The target was a RimJ/RimL family protein N-acetyltransferase from Actinomycetes, possibly a single domain of it.

Target sequence: MQGEFVSLRPIRGRDDYDLIALWSASDAGSYSSGSQVFMTGEAMEAFVAKHGLNYLMVVDRDGEPVGGVSWQQLAYPGSFEVGNVVGSSELWGLGYGVESVNLLLEFLFHQRNAHRIHLMTGLFNKQMVQIFLTGPIKTEGVLRDFFFLDGEYHDALVGSLLRDEYYAFLESLGTSPVDLVDRQDKLDARAMLNQRIPEIPACRPDDRSGGDRNESPTA

Starting nanobody, numbered sequentially along the chain: QVQLQESGGGLVMTGGSLRLSCAVSGRTLSVYLVAWFRQAPGKEREFVSGMRLVSDKTYSADSVKDRFTISRDKTKNTVYLQMNSLKPEDTAVYYCAAGNALSDDPSEFEKYVYYWGQGTQVTVSS

Folding the sequences together gives this model.
């Protein structure tokens, strides 16, 4: 998945988990879920597999890893959590962090049919606080003294984003999600089928490029 | 690639009006704030007016807040600066800028700009 500053790619192996573990252990990079996680890359890989977590690597324009993002399906279909958002702090203030989260949201809403995304962050994570305060996420509450970091308890922000709000957000930015298959190719494929097997209905009547009602529908 | 294209500058008499446009093209997943800056000859670039794209919250420098209005057309992905009651001191190159800033303090906006337009000249004659 391609953005302006970063793209998302699958985990390629242990070296990626080593980086995720390194970033997850950093004081500045720790955040809402599992801050100050002190694991080797091997332990991180096992933990991810055991708990059904999903990671994508955040890479810059040169393909160099600059961060990682995770997600998890929650109990009900269409309900997901954005888990870890970790990376180099020097670059993330220049839009890399915001873009990486938005690319993950696009994947979940547009490719995984998400209805609701749940997010949480500690008030020590300025990158995520920026995303909460300037983006489309609805803050739902503050959990008092939820995280412990650097000898102190810290509050957490809890927020969510619904499917309709996500697409309204893209419209407000003047953009749209990237389709994996071109829309015209989808329409052409349906037209080919309708020419050969006209009794098979289209997926939805309003999704068809529309025949003249006076000509088409009797078959 | 995000690109910003300004238009609407030109020569106008004192007391006149102009509307600047900033057309935003490309995929803008990291841009939540659009702002206008200006730079007069021999002076530092200064903030004029800005707008958050999600909340539609607006900001204006004190020197222009009763004369300039920022707005946008979501369908054209264009941000406008309506400049009324123009004065000779408004003469400058006006730049459209896009980025994202956490603070509500406009003095912080420039350091969070990711994209700049080429600029459009506004000249106010007496």
């Amino acid at each position: 998945m391609q953005g302006e500053f970063v793209s998302l790619r699958p985990i390629r192996g242990r070296d990626d988990y080593d980086l995720i573990a390194l970033w997850s252990a950093s004081d500045a990079g720790s955040y809402s879920s599992g801050s100050q996680v002190f694991m080797t890359g091997e332990a991180m890989e096992a933990f991810v597999a055991k708990h059904g977590l999903n990671y994508l690597m955040v890479v810059d324009r040169d393909g160099e890893p600059v961060g990682g993002v995770s997600w998890q399906q929650l109990a009900y279909p269409g309900s997901f959590e954005v888990g870890n958002v970790v990376g180099s702090s020097e670059l993330w203030g220049l839009g890399y962090g915001v873009e990486s989260v938005n690319l993950l949201l696009e994947f979940l809403f547009h490719q995984r049919n998400a209805h609701r995304i749940h997010l949480m962050t500690g008030l020590f994570n300025k990158q995520m606080v920026q995303i909460f305060l300037t983006g489309p996420i609805k803050t739902e509450g503050v959990l008092r003294d939820f995280f412990f970091l650097d000898g102190e308890y810290h509050d957490a922000l809890v927020g969510s984003l619904l499917r309709d709000e996500y697409y309204a957000f893209l419209e407000s930015l003047g953009t749209s999600p990237v389709d994996l298959v071109d829309r015209q190719d989808k329409l052409d494929a349906r037209a080919m089928l309708n020419q050969r097997i006209p009794e098979i209905p289209a997926c939805r009547p309003d999704d068809r490029s529309g025949g003249d009602r006076n000509e088409s529908p009797t078959a | 690639q995000v690109q910003l294209q300004e238009s609407g500058g030109g020569l106008v008499m004192t007391g006149g009006s102009l509307r600047l446009s900033c057309a935003v093209s490309g995929r803008t997943l990291s841009v939540y704030l659009v702002a206008w800056f200006r730079q007069a000859p021999g002076k530092e670039r200064e903030f004029v007016s800005g707008m958050r794209l999600v909340s539609d919250k607006t900001y204006s420098a004190d020197s222009v807040k009763d004369r300039f209005t920022i707005s946008r057309d979501k369908t054209k992905n264009t941000v406008y600066l309506q400049m009324n009651s123009l004065k000779p001191e408004d003469t400058a190159v006006y730049y459209c800028a896009a980025g994202n800033a956490l603070s509500d303090d406009p003095s912080e906006f420039e350091k969070y700009v990711y994209y700049w337009g080429q600029g459009t000249q506004v000249t106010v004659s007496s």

All structures and binding effects described here came from computation, not measurement.

The first trial was N100L, in the binder's CDR3, where Asn100 had hydrogen-bonded to the target's Thr134. The variant was predicted to bind much more tightly and became the current lead. Leu100 lay against the target's Val98, while binder Arg52 picked up Thr134 and binder Tyr115 gained a hydrogen bond to Glu4. A nonpolar side chain probably suited the surface around Val98 better, though contacts shifted elsewhere too.

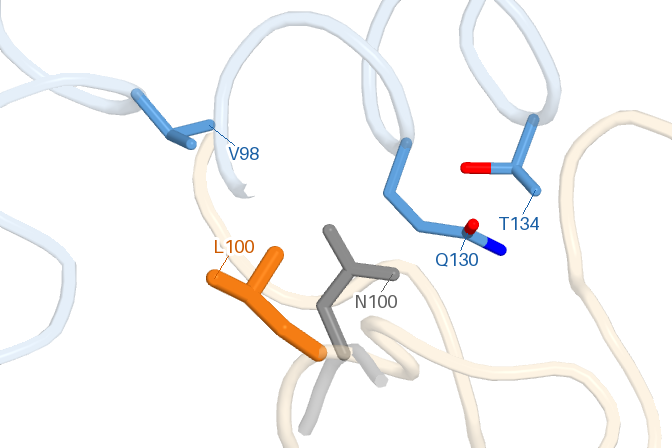
N100L near target Val98, Gln130 and Thr134, with the old side chain gray, the new one orange and target residues blue. Each close-up shows one of several predicted models, with close polar atoms joined by dashes; a bond that most other predictions lack is treated as absent in the text.

Next came L102R, at a CDR3 leucine resting on the target's Gln127 and Gln130. This was expected to be a far weaker binder than the current lead, and it had no reliable bound arrangement. A long, positively charged side chain may have been hard to accommodate near the target's Lys126.

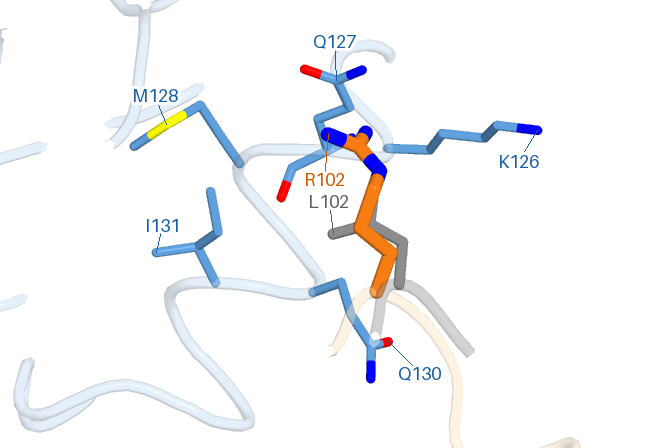
L102R, laid onto the earlier design's pose, near target Lys126, Gln127 and Gln130.

R27L + K111L changed two binder loops. In CDR1, Arg27 had formed a salt bridge with the target's Glu106, hydrogen-bonded to Thr175 and the Ser176 backbone, and touched Val178. In CDR3, Lys111 only grazed the target's Leu94. Predicted binding was much weaker, with no dependable placement on the target. Losing the arginine's polar network seemed the likelier cause, but the substitutions were not separated.

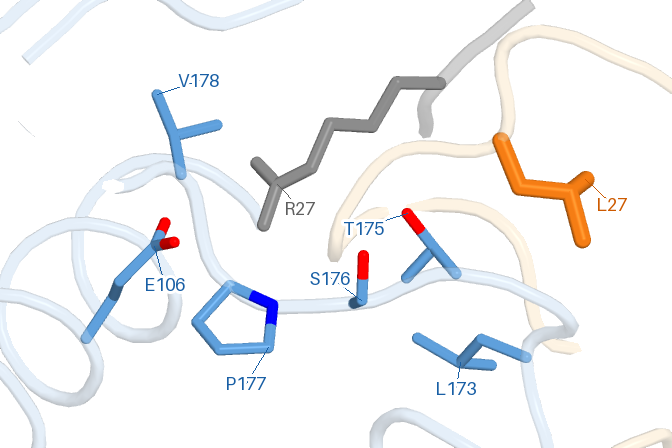
R27L, laid onto the earlier design's pose, near target Glu106, Thr175, Ser176 and Val178.

In S30L + L102N, the binder gave up a CDR1 serine touching the target's Glu99 and the CDR3 leucine beside Gln127 and Gln130. The pair was predicted to bind far more weakly. No trustworthy complex emerged, so either substitution could have been responsible, although leucine would be an awkward neighbor for a glutamate.

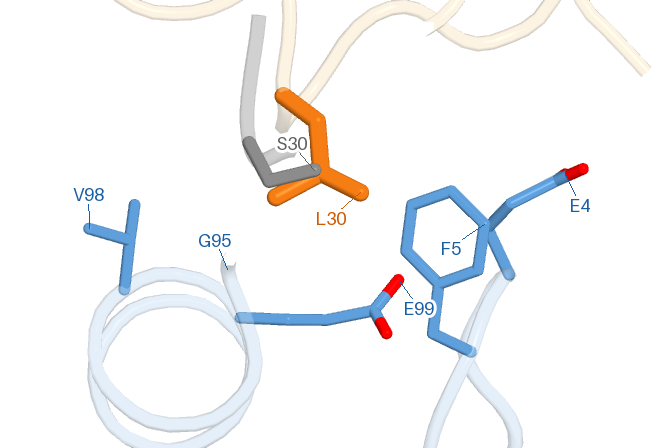
S30L near target Gly95, Val98 and Glu99.

L53I altered the CDR2 leucine that sat against Leu173 on a target helix. The result was expected to be a much weaker binder, and its position on the target was uncertain. Isoleucine is similarly hydrophobic but branches closer to the backbone, so shape probably mattered here.

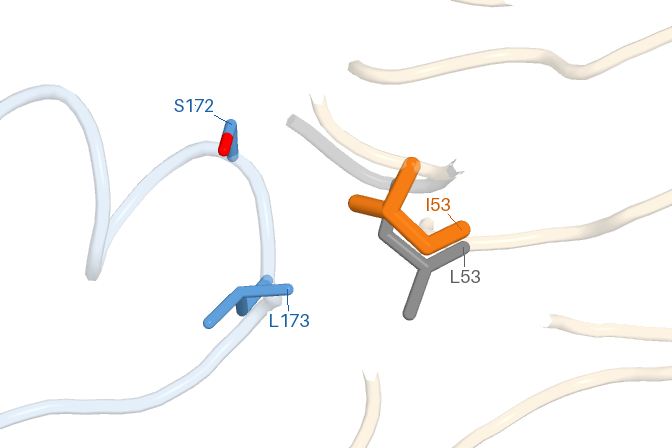
L53I beside target Ser172 and Leu173.

R27Y + L100N replaced the binder's arginine at target Glu106 and turned Leu100, which touched target Val98, back into asparagine. Far weaker binding was predicted, without a settled binding mode. Tyrosine cannot form a salt bridge, and the reversion undid the earlier gain, so both may have contributed.

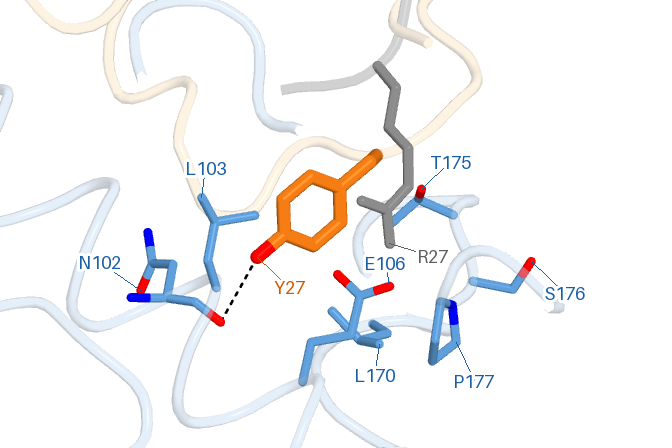
R27Y near target Glu106, Thr175 and Ser176.

The following trial, V54Y, enlarged a CDR2 valine lying against the target's Gly135 and Phe169. It was predicted to bind more weakly than the current lead. Tyr54 kept those partners and added Pro136, but binder Val2, Leu102 and Tyr114 lost contact with target Glu4, Gln130 and Gly95, respectively. The larger ring may have nudged the whole nanobody out of place.

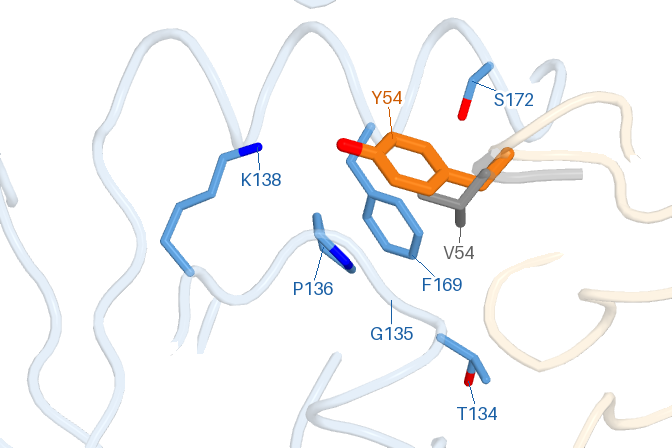
V54Y near target Gly135, Pro136 and Phe169.

L29K changed a CDR1 leucine that nestled against the target's Asn102 and Leu103 and hydrogen-bonded to Asn102 through its backbone. The lysine variant was expected to be a far weaker binder and could not be placed with confidence. Putting a charge into this largely nonpolar contact was probably costly.

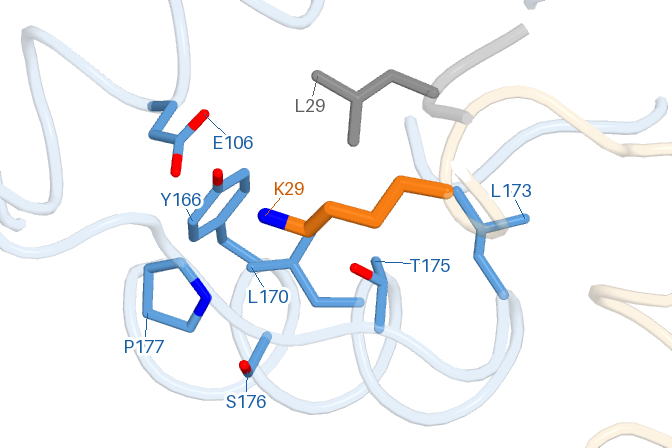
L29K, laid onto the earlier design's pose, near target Glu106, Leu170 and Leu173.

Y32W + Y115F exchanged two binder tyrosines. Tyr32 in CDR1 had touched the target's Val98, Gly135 and Phe169 and hydrogen-bonded to Asn102, while Tyr115 in CDR3 had touched Glu4 and Phe5 and hydrogen-bonded to Glu4. Together, the substitutions were predicted to weaken binding. Both new rings kept the packing, and Trp32 also reached the target's Ile131 and Leu173, but both hydrogen bonds disappeared. Binder Leu29 also slipped off target Leu103. The added contacts, including a hydrogen bond from binder Thr28 to the Leu173 backbone, apparently did not cover these losses.

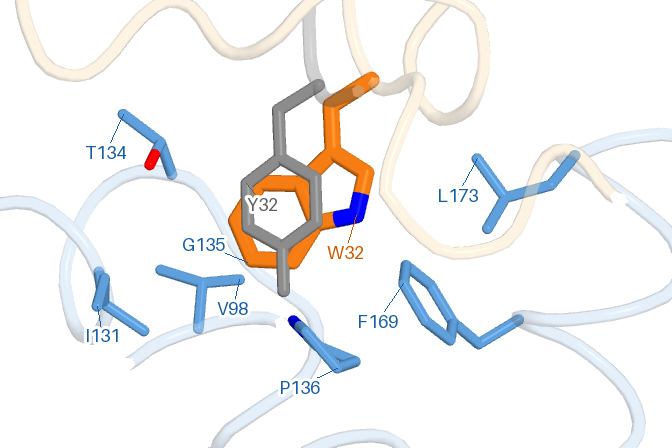
Y32W near target Val98, Ile131, Phe169 and Leu173.

Y32R then changed only the binder tyrosine lying among target Val98, Gly135, Phe169 and Asn102. This variant was expected to be a much weaker binder, with no credible docked structure. Arginine can hydrogen-bond, but it likely made a poor replacement for a neutral ring in mostly hydrophobic surroundings.

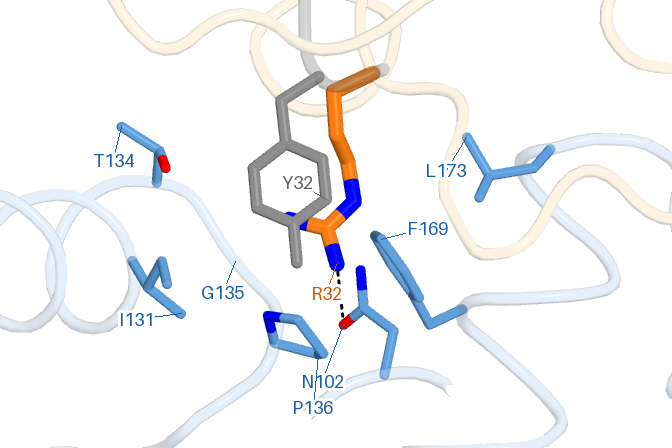
Y32R near target Asn102, Gly135 and Phe169.

R27G + L29I removed the CDR1 side chain paired with target Glu106 and reshaped the one against target Asn102 and Leu103. The design was predicted to bind far more weakly, and no clear interface was obtained. Glycine could supply none of the arginine's side-chain bonds, while the isoleucine's share of the loss remained unknown.

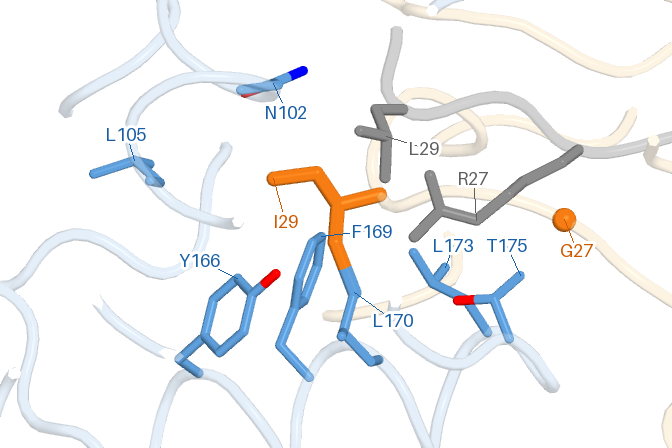
L29I and R27G near target Asn102, Phe169, Leu170, Leu173 and Thr175.

R27H + Y114W combined another replacement of the Glu106-facing arginine with a larger ring in CDR3, where Tyr114 had covered the target's Phe5, Leu94 and Gly95. Again a much weaker binder was expected, and its orientation was unresolved. Histidine is shorter than arginine and mostly uncharged, so it probably could not maintain the salt bridge, though the tryptophan may also have fitted badly.

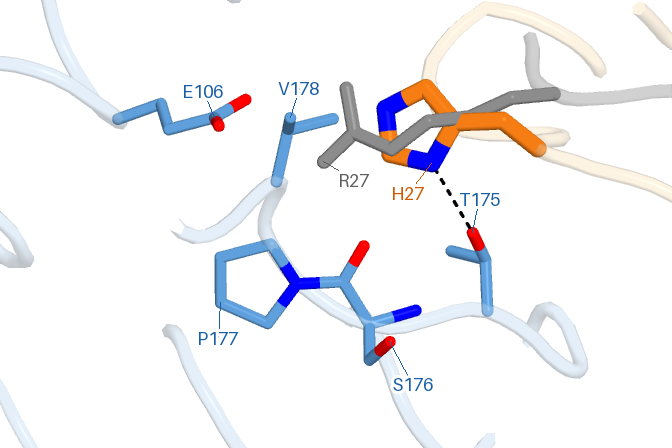
R27H near target Glu106, Thr175, Ser176 and Val178.

A101G + L102G trimmed neighboring CDR3 residues. Ala101 had only brushed the target's Gln130 and Thr134, and Leu102 had rested on Gln127 and Gln130. The variant was predicted to bind more tightly and became the current lead. Gly101 made no consistent contact, and Gly102 only skimmed Gln130 and Thr134. Binder Tyr32 regained a contact with target Thr134, while Leu100 loosened from Val98. The contacts did not readily explain the gain, but a slimmer, more flexible loop may have let the rest of the binder settle better.

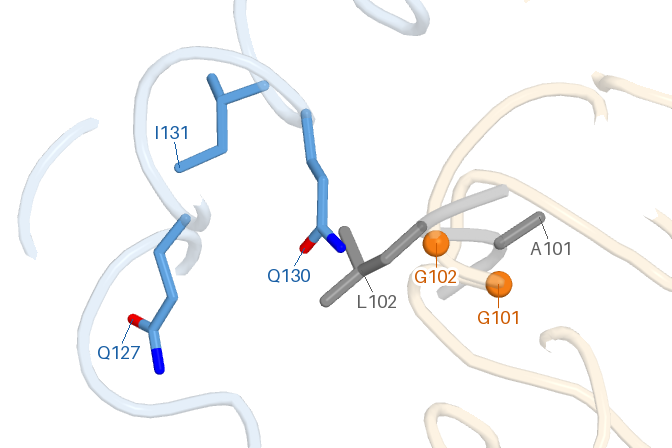
A101G and L102G near target Gln127, Gln130 and Ile131.

L100T was made on that new lead, where binder Leu100 only lightly touched the target's Val98, Gln130, Ile131 and Thr134. Predicted binding became far weaker, and the complex could not be modelled reliably. Such light contacts hardly explained so large a drop, but threonine, like the original asparagine, is smaller and more polar than leucine, suggesting that nonpolar bulk still mattered.

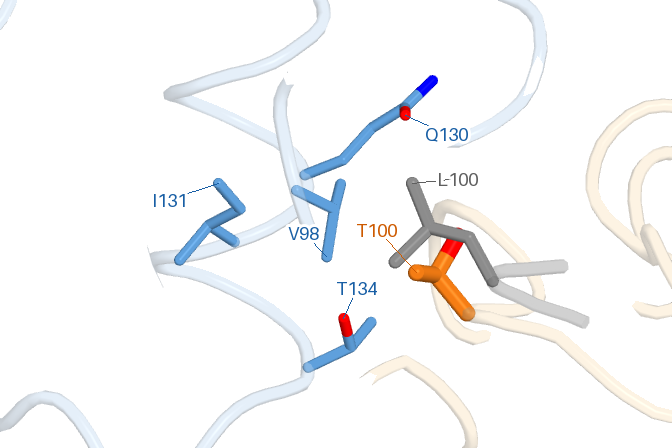
L100T near target Val98, Gln130, Ile131 and Thr134.

L53Y + E108Y put tyrosines in place of the CDR2 leucine on target Leu173 and a CDR3 glutamate at the fringe of target Lys126. The combination was expected to be a much weaker binder and yielded no convincing bound structure. A poor fit at binder position 53 would agree with the isoleucine result, but losing a negative charge near Lys126 could also have counted.

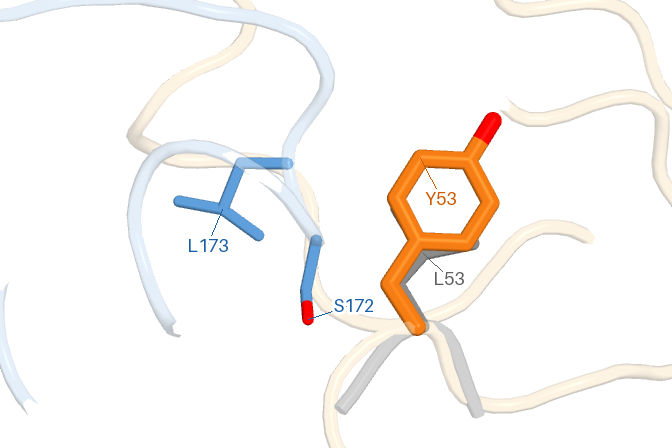
L53Y, laid onto the earlier design's pose, beside target Ser172 and Leu173.

The best design overall carried N100L + A101G + L102G. It was predicted to bind much more tightly than the starting nanobody, with moderate confidence in the modelled interface.

Final sequence: QVQLQESGGGLVMTGGSLRLSCAVSGRTLSVYLVAWFRQAPGKEREFVSGMRLVSDKTYSADSVKDRFTISRDKTKNTVYLQMNSLKPEDTAVYYCAAGLGGSDDPSEFEKYVYYWGQGTQVTVSS

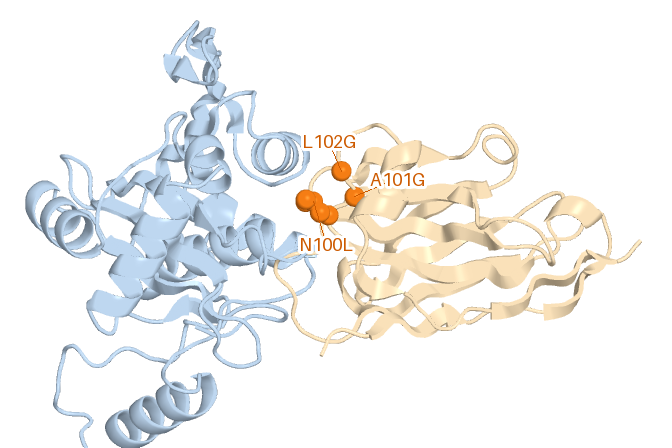
The final complex, with the target pale blue, the binder pale orange and side chains that differ from the start as orange spheres.

For this target, the predictions favored keeping CDR1's main contacts: Arg27 for the target's Glu106 and the adjacent Thr175 and Ser176, Leu29 against Asn102 and Leu103, and Tyr32 for both hydrophobic packing and a hydrogen bond to Asn102. The case for Arg27 was indirect, since it was only ever replaced alongside another residue. In CDR2, they favored leucine at 53 against target Leu173 and a compact valine at 54 against Gly135 and Phe169. In CDR3, they favored leucine at 100 followed by the glycine pair, with Tyr114 and Tyr115 retained over the target's Glu4, Phe5, Leu94 and Gly95, though neither tyrosine was tested alone. They argued against positive charges at binder positions 29, 32 and 102, small polar residues at 100, isoleucine at 53 and a bulky ring at 54.